Replacements in a minibinder against a STAS domain-containing protein

The target is a STAS domain-containing protein from Planctomycetota.

Target sequence: MGIRLFSEDILMIDLPPQPQQSDEFETLNTMLGDTVDCDVVMNFSSVEMLTSESICGLLILAKLLGGAGHELVLCGLPPAINDIFVRTGLLSVFTFADTQAEALARVQGDEVSCTGA

Starting binder, 89 residues: SIEELIEYHVNIIPDLIKYLRRNLGKFSKEDIEDLIDFVVEQVKNAMESIREKLSEELRKEFDEIKEEYMEYLKEEIEDFLKEVEEEKN

Predicted structure:
């Protein structure tokens, strides 16, 4: 499990391979609860497979974060995992970056550029 | 296959219901309804994205399979929402 605070406003997550993913999402939702004060960067570099349950967990998280005005950025997708998002039509549903560093830059830039637009 | 793609999307909803059933105490009835609506909308949008790339012939097959699965989901959602109403009064 790799859940870390990068800063007060940014949570970094290394999503585990199956079967631990559903427990990870449930842990995240408990941690975020009513007080969602951070953006989330989720690293997929260790992910070998995504199930419908995995996608469900991502959607729940995206809803909770979006309702609080925060962003979810998915990064580090292995080619086979990226292909799943392409084939299922889910690329437009989530926000992606190539690397964890790029995801952080986006999230930090988005926070700075939160001009109310 | 088309059916496998549709099934992948459709199965997201039973997984959501299972999660919500485990976490009923954390959500109001309104929160549950909003989350279901959001997820169903995203699932439909993803399926439409796939459908738009298909030939007319394959779109007909897609629509027939999708409608069948979505009818089952409608019933499952309705049954779950009745369960939530009874549990929360």
């Amino acid at each position: 499990m790799g859940i870390r605070l990068f800063s007060e406003d940014i949570l970094m997550i290394d999503l585990p391979p199956q079967p631990q993913q559903s427990d990870e999402f449930e842990t995240l939702n408990t941690m975020l609860g009513d007080t969602v004060d951070c953006d989330v960067v989720m690293n997929f570099s260790s992910v070998e497979m995504l199930t419908s349950e995995s996608i469900c967990g991502l959607l729940i998280l995206a809803k909770l974060l979006g309702g609080a005005g925060h962003e979810l950025v998915l990064c580090g997708l292995p080619p086979a995992i990226n292909d799943i998002f392409v084939r299922t039509g889910l690329l437009s549903v989530f926000t992606f970056a190539d690397t964890q560093a790029e995801a952080l830059a986006r999230v930090q830039g988005d926070e700075v550029s939160c001009t109310g637009a | 296959s088309i059916e496998e793609l549709i099934e992948y999307h459709v199965n997201i909803i039973p997984d959501l219901i299972k999660y919500l059933r485990r976490n009923l105490g954390k959500f109001s009835k309104e929160d549950i309804e909003d989350l279901i609506d959001f997820v169903v909308e995203q699932v439909k949008n993803a399926m439409e994205s796939i459908r738009e790339k298909l030939s007319e012939e394959l779109r007909k097959e897609f629509d027939e399979i999708k409608e069948e699965y979505m009818e089952y989901l409608k019933e499952e959602i309705e049954d779950f929402l009745k369960e939530v109403e009874e549990e929360k009064n």

All structures and binding changes here are computed by a model, not measured.

Round 1. Problem: The binder's Phe38, on its second helix, rests against target Leu59 and Lys63. With valine in place of Phe38, is predicted binding tighter or looser? Solution: Much looser, so the starting sequence remains the working design. The model cannot place the variant reliably. Valine is probably too short to cover the leucine and the lysine's hydrocarbon stem.

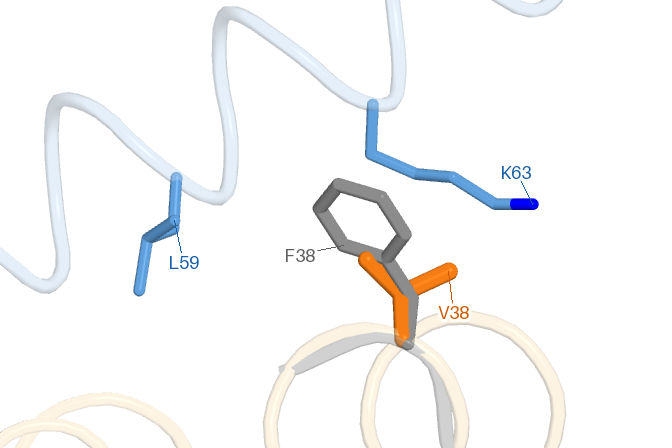
Valine in place of Phe38, overlaid on the earlier pose by target Leu59 and Lys63, with the old side chain gray, the new one orange and target residues blue. Each close-up shows one of several predicted models, with close polar atoms joined by dashes; only those that persist from model to model count as bonds in the text.

Round 2. Problem: Ala46, on the binder's second helix, touches target Leu90. Say what phenylalanine in place of Ala46 does to the modelled interaction. Solution: It loosens it greatly and is dropped. The ring reaches target Leu59, Leu90 and Val93, but binder Gln42 loses Val93. Even this hydrophobic patch may have little room for added bulk.

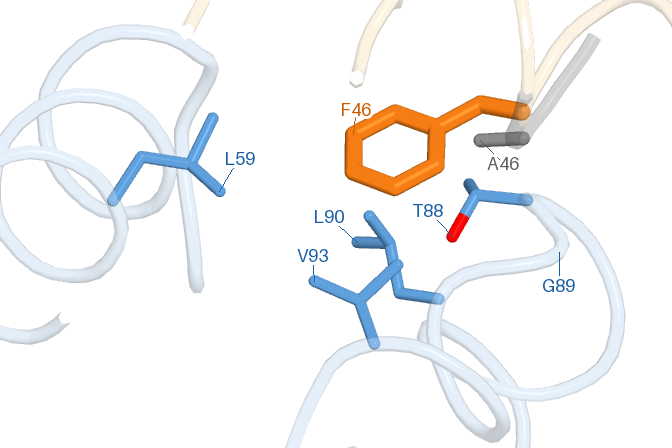
Phenylalanine in place of Ala46, near target Leu59, Leu90 and Val93.

Round 3. Problem: Tyr19, on the binder's first helix, hydrogen-bonds to target Asn29 and lies against Ile60. Suppose glutamine stood in place of Tyr19. What would happen to predicted binding? Solution: It would weaken sharply, so tyrosine stays. Glutamine bonds to the target backbone at Glu53 and Gly57 and touches Cys56 and Ile60, but the binder shifts, and its Tyr8 loses Thr51, Ile55 and Thr88. The aromatic ring seems to help seat the helix.

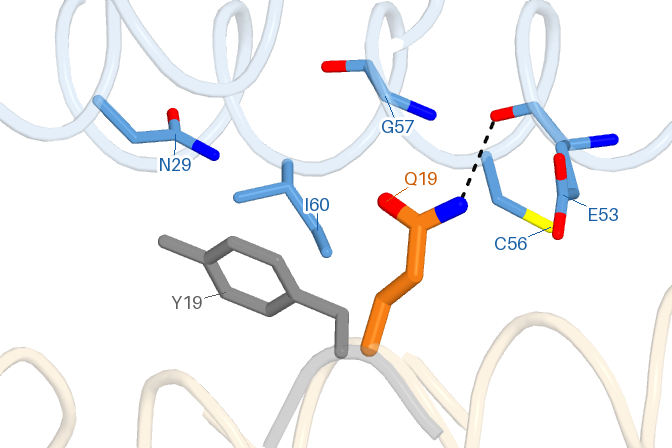
Glutamine in place of Tyr19, near target Asn29, Glu53, Cys56, Gly57 and Ile60.

Round 4. Problem: Binder Lys26 hydrogen-bonds to target Thr30, and Ala46 touches Leu90. Predict the effect on complex formation of methionine in place of Lys26 with lysine in place of Ala46. Solution: It is predicted to be strongly disfavoured, and neither is kept. No dependable arrangement emerges. A long, charged side chain beside target Leu90 is a plausible cause, though neither replacement is tested alone.

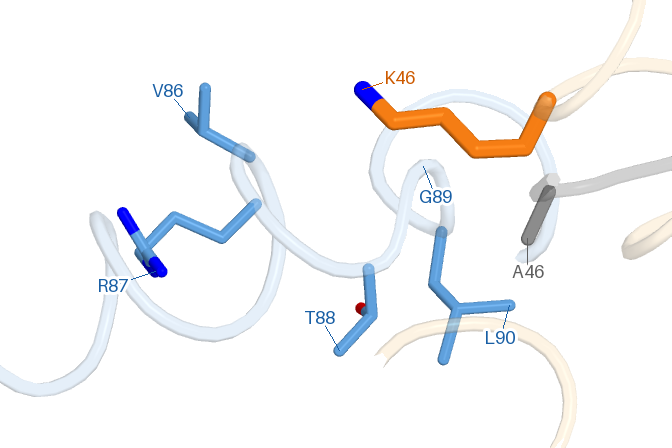
Lysine in place of Ala46, near target Thr88, Gly89 and Leu90.

Round 5. Problem: Tyr8, on the binder's first helix, hydrogen-bonds to the backbone of target Leu50 and contacts Thr51, Ile55 and Thr88. In your opinion, does serine in place of Tyr8 push predicted affinity up or down? Solution: Down, so tyrosine stays. Serine makes no lasting contact with the target. It keeps a hydroxyl but presumably lacks the reach and surface the ring supplies.

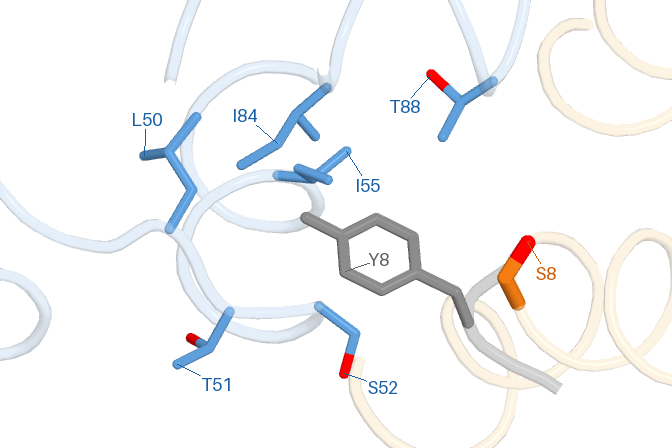
Serine in place of Tyr8, near target Leu50, Thr51, Ile55 and Thr88.

Round 6. Problem: Ile50, on the binder's second helix, leans on target Thr88. With arginine in place of Ile50, is predicted binding tighter or looser than the working design's? Solution: Neither; it is about the same, and isoleucine stays. Arginine hydrogen-bonds to the backbone of target Arg87, while binder Tyr8 gains contacts with Leu50, Ser52 and Ile84. These may simply offset the lost packing.

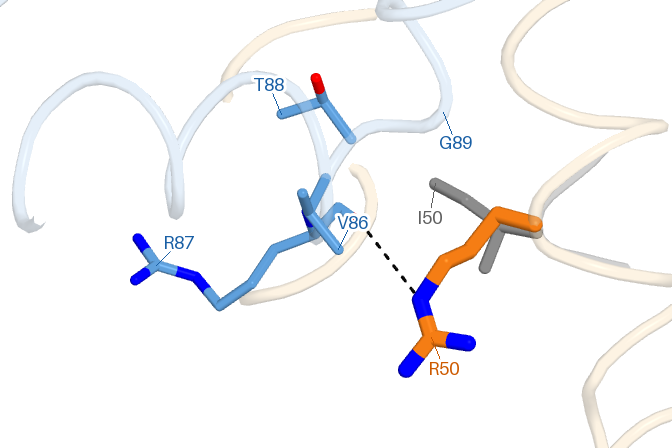
Arginine in place of Ile50, near target Arg87 and Thr88.

Round 7. Problem: Binder Phe38 covers target Leu59 and Lys63, and Ile50 meets Thr88. Say what arginine in place of Phe38 with phenylalanine in place of Ile50 does to the modelled interaction. Solution: It loosens it greatly, and both are dropped. The binder's placement becomes uncertain. Losing Phe38 is the likelier cause, given round 1, and arginine also brings positive charge near target Lys63.

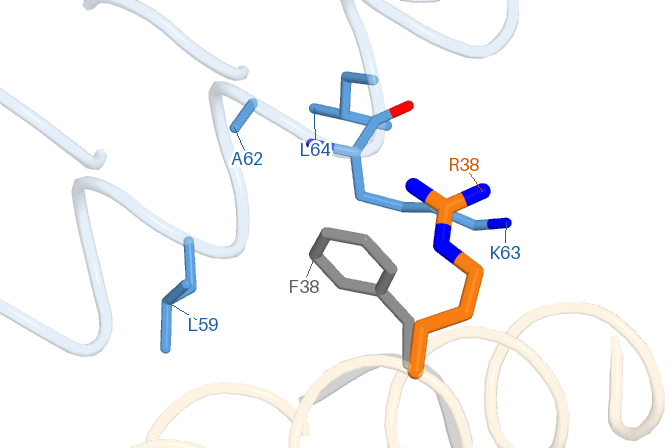
Arginine in place of Phe38, overlaid on the earlier pose by target Leu59 and Lys63.

Round 8. Problem: Leu16, on the binder's first helix, sits against target Cys56 and Ile60. Suppose lysine stood in place of Leu16. What would happen to predicted binding? Solution: It would weaken, so leucine stays. Lysine keeps only Ile60, and the binder docks differently. This nonpolar surface probably accommodates a charge poorly.

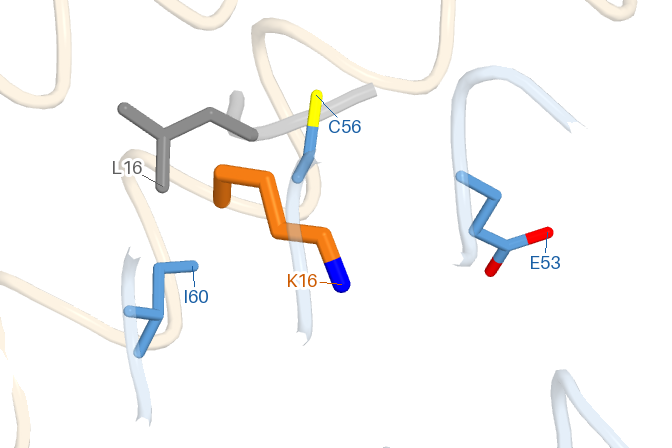
Lysine in place of Leu16, near target Cys56 and Ile60.

Round 9. Problem: Asp34, on the binder's second helix, only grazes target Lys63. Predict the effect of methionine in place of Asp34 on complex formation. Solution: It is predicted to be disfavoured, and aspartate stays. Methionine makes fuller contact with Lys63, so contacts alone do not explain the result. A negative charge near that lysine may be useful.

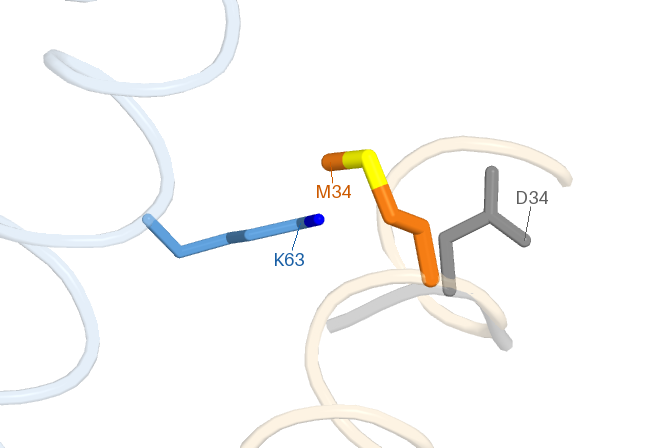
Methionine in place of Asp34, near target Lys63.

Round 10. Problem: On the first helix, binder Ile12 contacts target Ser52, Ile55 and Cys56, and Leu16 contacts Cys56 and Ile60. Do you think valine in place of Ile12 with arginine in place of Leu16 pushes predicted affinity up or down? Solution: Far down, and neither is kept. The model finds no convincing docking. A charge at position 16 probably hurts, as in round 8, and the smaller valine may add to the loss.

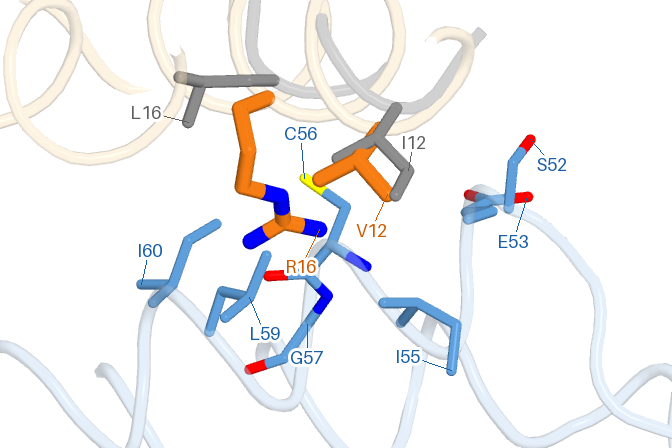
Valine in place of Ile12 and arginine in place of Leu16, overlaid on the earlier pose by target Ser52, Ile55, Cys56 and Ile60.

Round 11. Problem: Binder Phe38 lies across target Leu59 and Lys63. With alanine in place of Phe38, is predicted binding tighter or looser? Solution: Much looser, so phenylalanine stays. Again the complex cannot be modelled with confidence. Alanine, like valine, is nonpolar but small, which suggests this site needs a large surface.

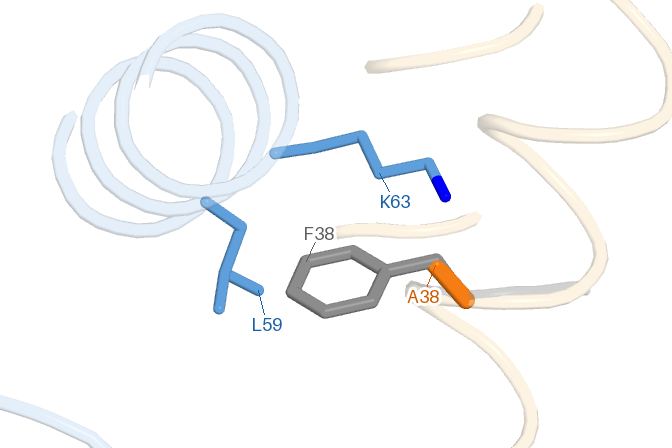
Alanine in place of Phe38, overlaid on the earlier pose by target Leu59 and Lys63.

Round 12. Problem: Binder Arg22 forms a salt bridge with target Glu26, and Val39 touches Leu59. Say what glutamate in place of Arg22 with proline in place of Val39 does to the modelled interaction. Solution: It loosens it greatly, and both are dropped. No reliable binding position appears. Either could be responsible: glutamate would repel target Glu26, and proline could distort the second helix.

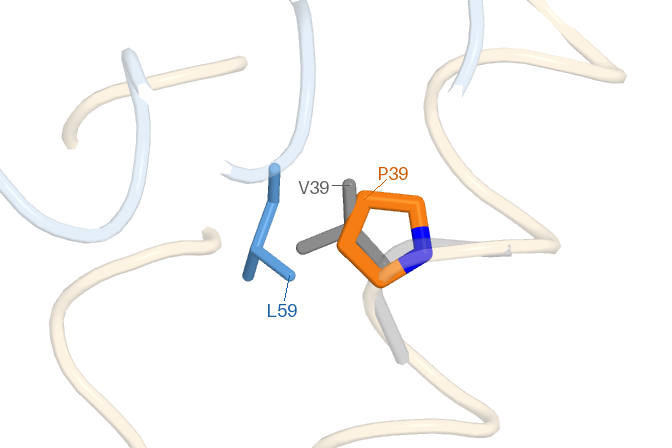
Proline in place of Val39, overlaid on the earlier pose by target Leu59.

Round 13. Problem: On the first helix, binder His9 touches target Thr88 and hydrogen-bonds to its backbone, while Asn23 bonds to Glu26. Suppose tyrosine stood in place of His9 and histidine in place of Asn23. What would happen to predicted binding? Solution: It would weaken, so neither is kept. Tyrosine touches Thr88 without the bond, and histidine bonds to target Asn29 instead. Either altered hydrogen bond could account for the loss.

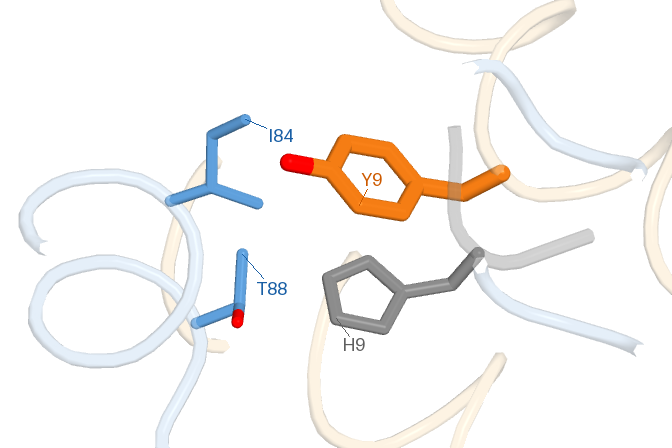
Tyrosine in place of His9, near target Ile84 and Thr88.

Round 14. Problem: Binder Ile12 meets target Ser52, Ile55 and Cys56, and Ala46 meets Leu90. Predict the effect on complex formation of leucine in place of Ile12 with proline in place of Ala46. Solution: It is predicted to be strongly disfavoured, and both are dropped. Leucine keeps the same partners, whereas proline trades Leu90 for Gly89, and binder Tyr8 loses Thr51. Proline, which disrupts helices, is the likelier culprit.

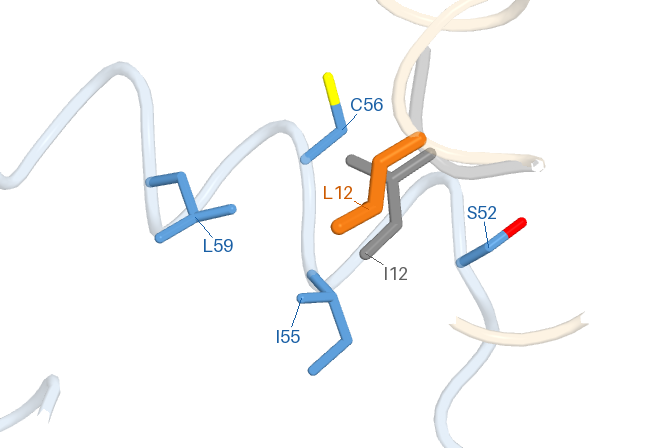
Leucine in place of Ile12, near target Ser52, Ile55 and Cys56.

Round 15. Problem: Asp15, on the binder's first helix, hydrogen-bonds to target Ser52 and the Glu53 backbone, and touches Glu53 and Cys56. In your view, does asparagine in place of Asp15 push predicted affinity up or down? Solution: Up, and this becomes the working design. Asparagine keeps the packing without those bonds. Binder Tyr8 gains a backbone hydrogen bond to Ser52, and Tyr19 settles against Asn29. Removing a negative charge beside target Glu53 probably outweighs the lost bonds.

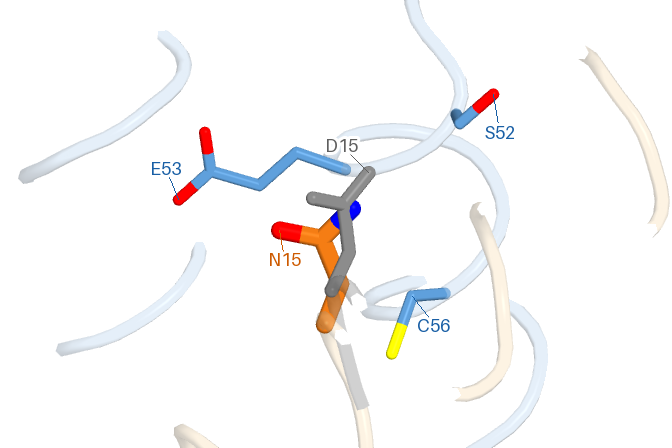
Asparagine in place of Asp15, near target Ser52, Glu53 and Cys56.

Round 16. Problem: Lys26, at the end of the binder's first helix, now just brushes target Thr30 and Asp34. With arginine in place of Lys26, is predicted binding tighter or looser? Solution: Neither, and lysine stays. Arginine forms a salt bridge with target Asp34, bonds to the Asn29 backbone and touches Thr30. Such contacts may gain little at an edge where water competes for them.

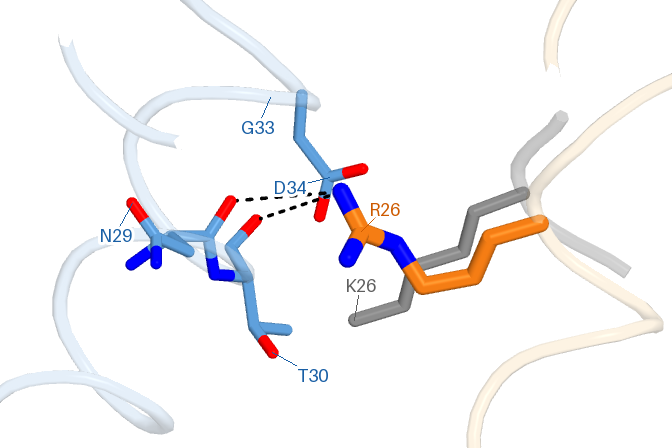
Arginine in place of Lys26, near target Asn29, Thr30 and Asp34.

Round 17. Problem: Binder Ser49 skims target Gly89, and Ile50 rests on Thr88. Say what glycine in place of Ser49 with lysine in place of Ile50 does to the modelled interaction. Solution: It loosens it, and neither is kept. Glycine has no persistent contact, while lysine touches target Arg87 and Thr88 and bonds to the Arg87 backbone. Since position 50 tolerates arginine, glycine destabilising the helix is a reasonable but untested explanation.

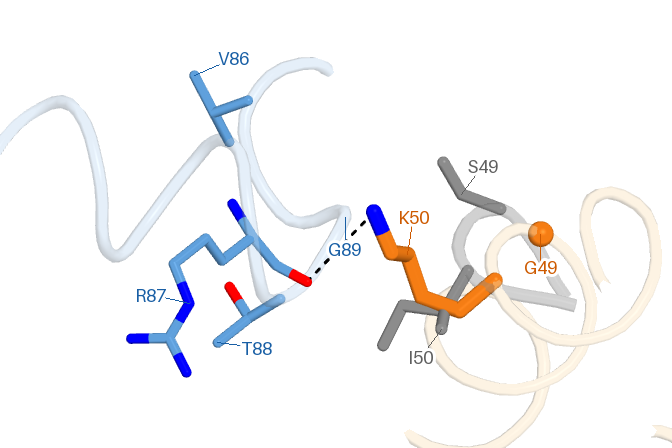
Glycine in place of Ser49 and lysine in place of Ile50, near target Arg87, Thr88 and Gly89.

Round 18. Problem: Binder Asn15 touches target Glu53 and Cys56, and Arg22 pairs with Glu26. Suppose serine stood in place of Asn15 and lysine in place of Arg22. What would happen to predicted binding? Solution: Probably little, and the working design stands. Both keep their predecessors' contacts, consistent with a preference for a neutral residue at 15 and a positive one at 22.

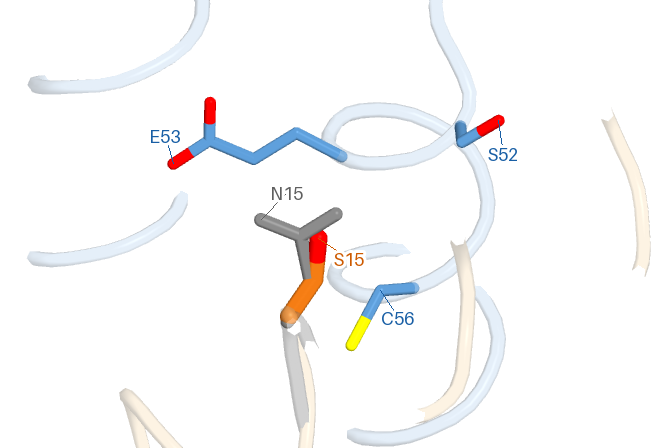
Serine in place of Asn15, near target Ser52, Glu53 and Cys56.

Round 19. Problem: Binder Tyr19 now lies against target Glu26, Asn29 and Ile60, and Lys26 lightly meets Thr30 and Asp34. Predict the effect on complex formation of phenylalanine in place of Tyr19 with valine in place of Lys26. Solution: It is predicted to be favoured, and both enter the working design. Phenylalanine keeps the ring's contacts, so the hydroxyl seems dispensable. Valine and binder Phe27 both reach target Gly33. Closer nonpolar packing may explain the gain, but neither replacement can be credited alone.

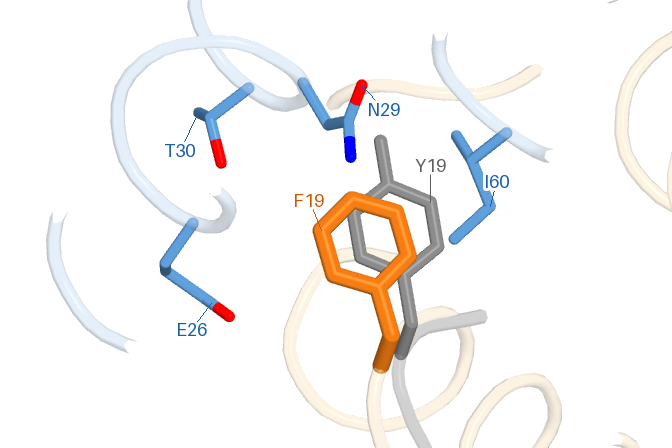
Phenylalanine in place of Tyr19, near target Glu26, Asn29 and Ile60.

The best design overall carries Asn15, Phe19 and Val26. It is predicted to bind far better than the start, with a confidently modelled interface.

Final sequence: SIEELIEYHVNIIPNLIKFLRRNLGVFSKEDIEDLIDFVVEQVKNAMESIREKLSEELRKEFDEIKEEYMEYLKEEIEDFLKEVEEEKN

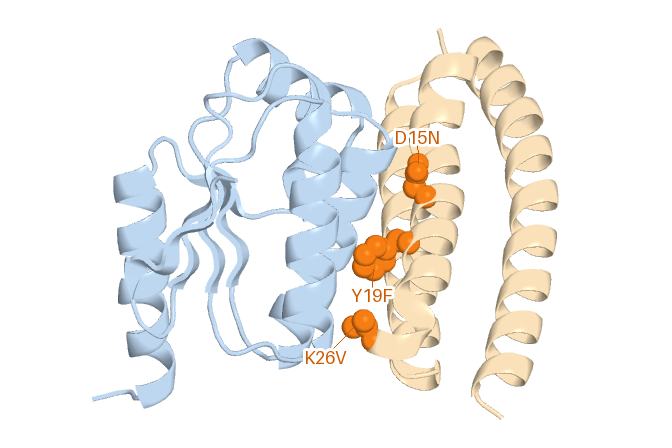
The final complex, with the target pale blue, the binder pale orange and the side chains that differ from the start as orange spheres.

For this target, the predictions favour nonpolar cover along the helix bearing its Ile55, Cys56, Leu59 and Ile60. The binder supplies this through Ile12, Leu16 and Val39, with aromatic rings at 8, 19 and 38. Phe38 and a ring at 19 appear especially important, and small Ala46 suits target Leu90.

Around that core, the predictions favour a neutral binder residue at 15 beside target Glu53, a positive one at 22 facing Glu26, and an acid at 34 near Lys63. They support keeping the hydrogen bonds of binder His9 and Asn23, and valine at 26 alongside Phe19, although these are tested only in pairs. Binder positions 26 and 50 tolerate arginine without benefit.

The predictions argue against shrinking the aromatic residues, putting positive charge at 16 or 38, enlarging Ala46 and, less certainly, placing proline or glycine in the second helix. Added contacts alone do not reliably improve predicted binding.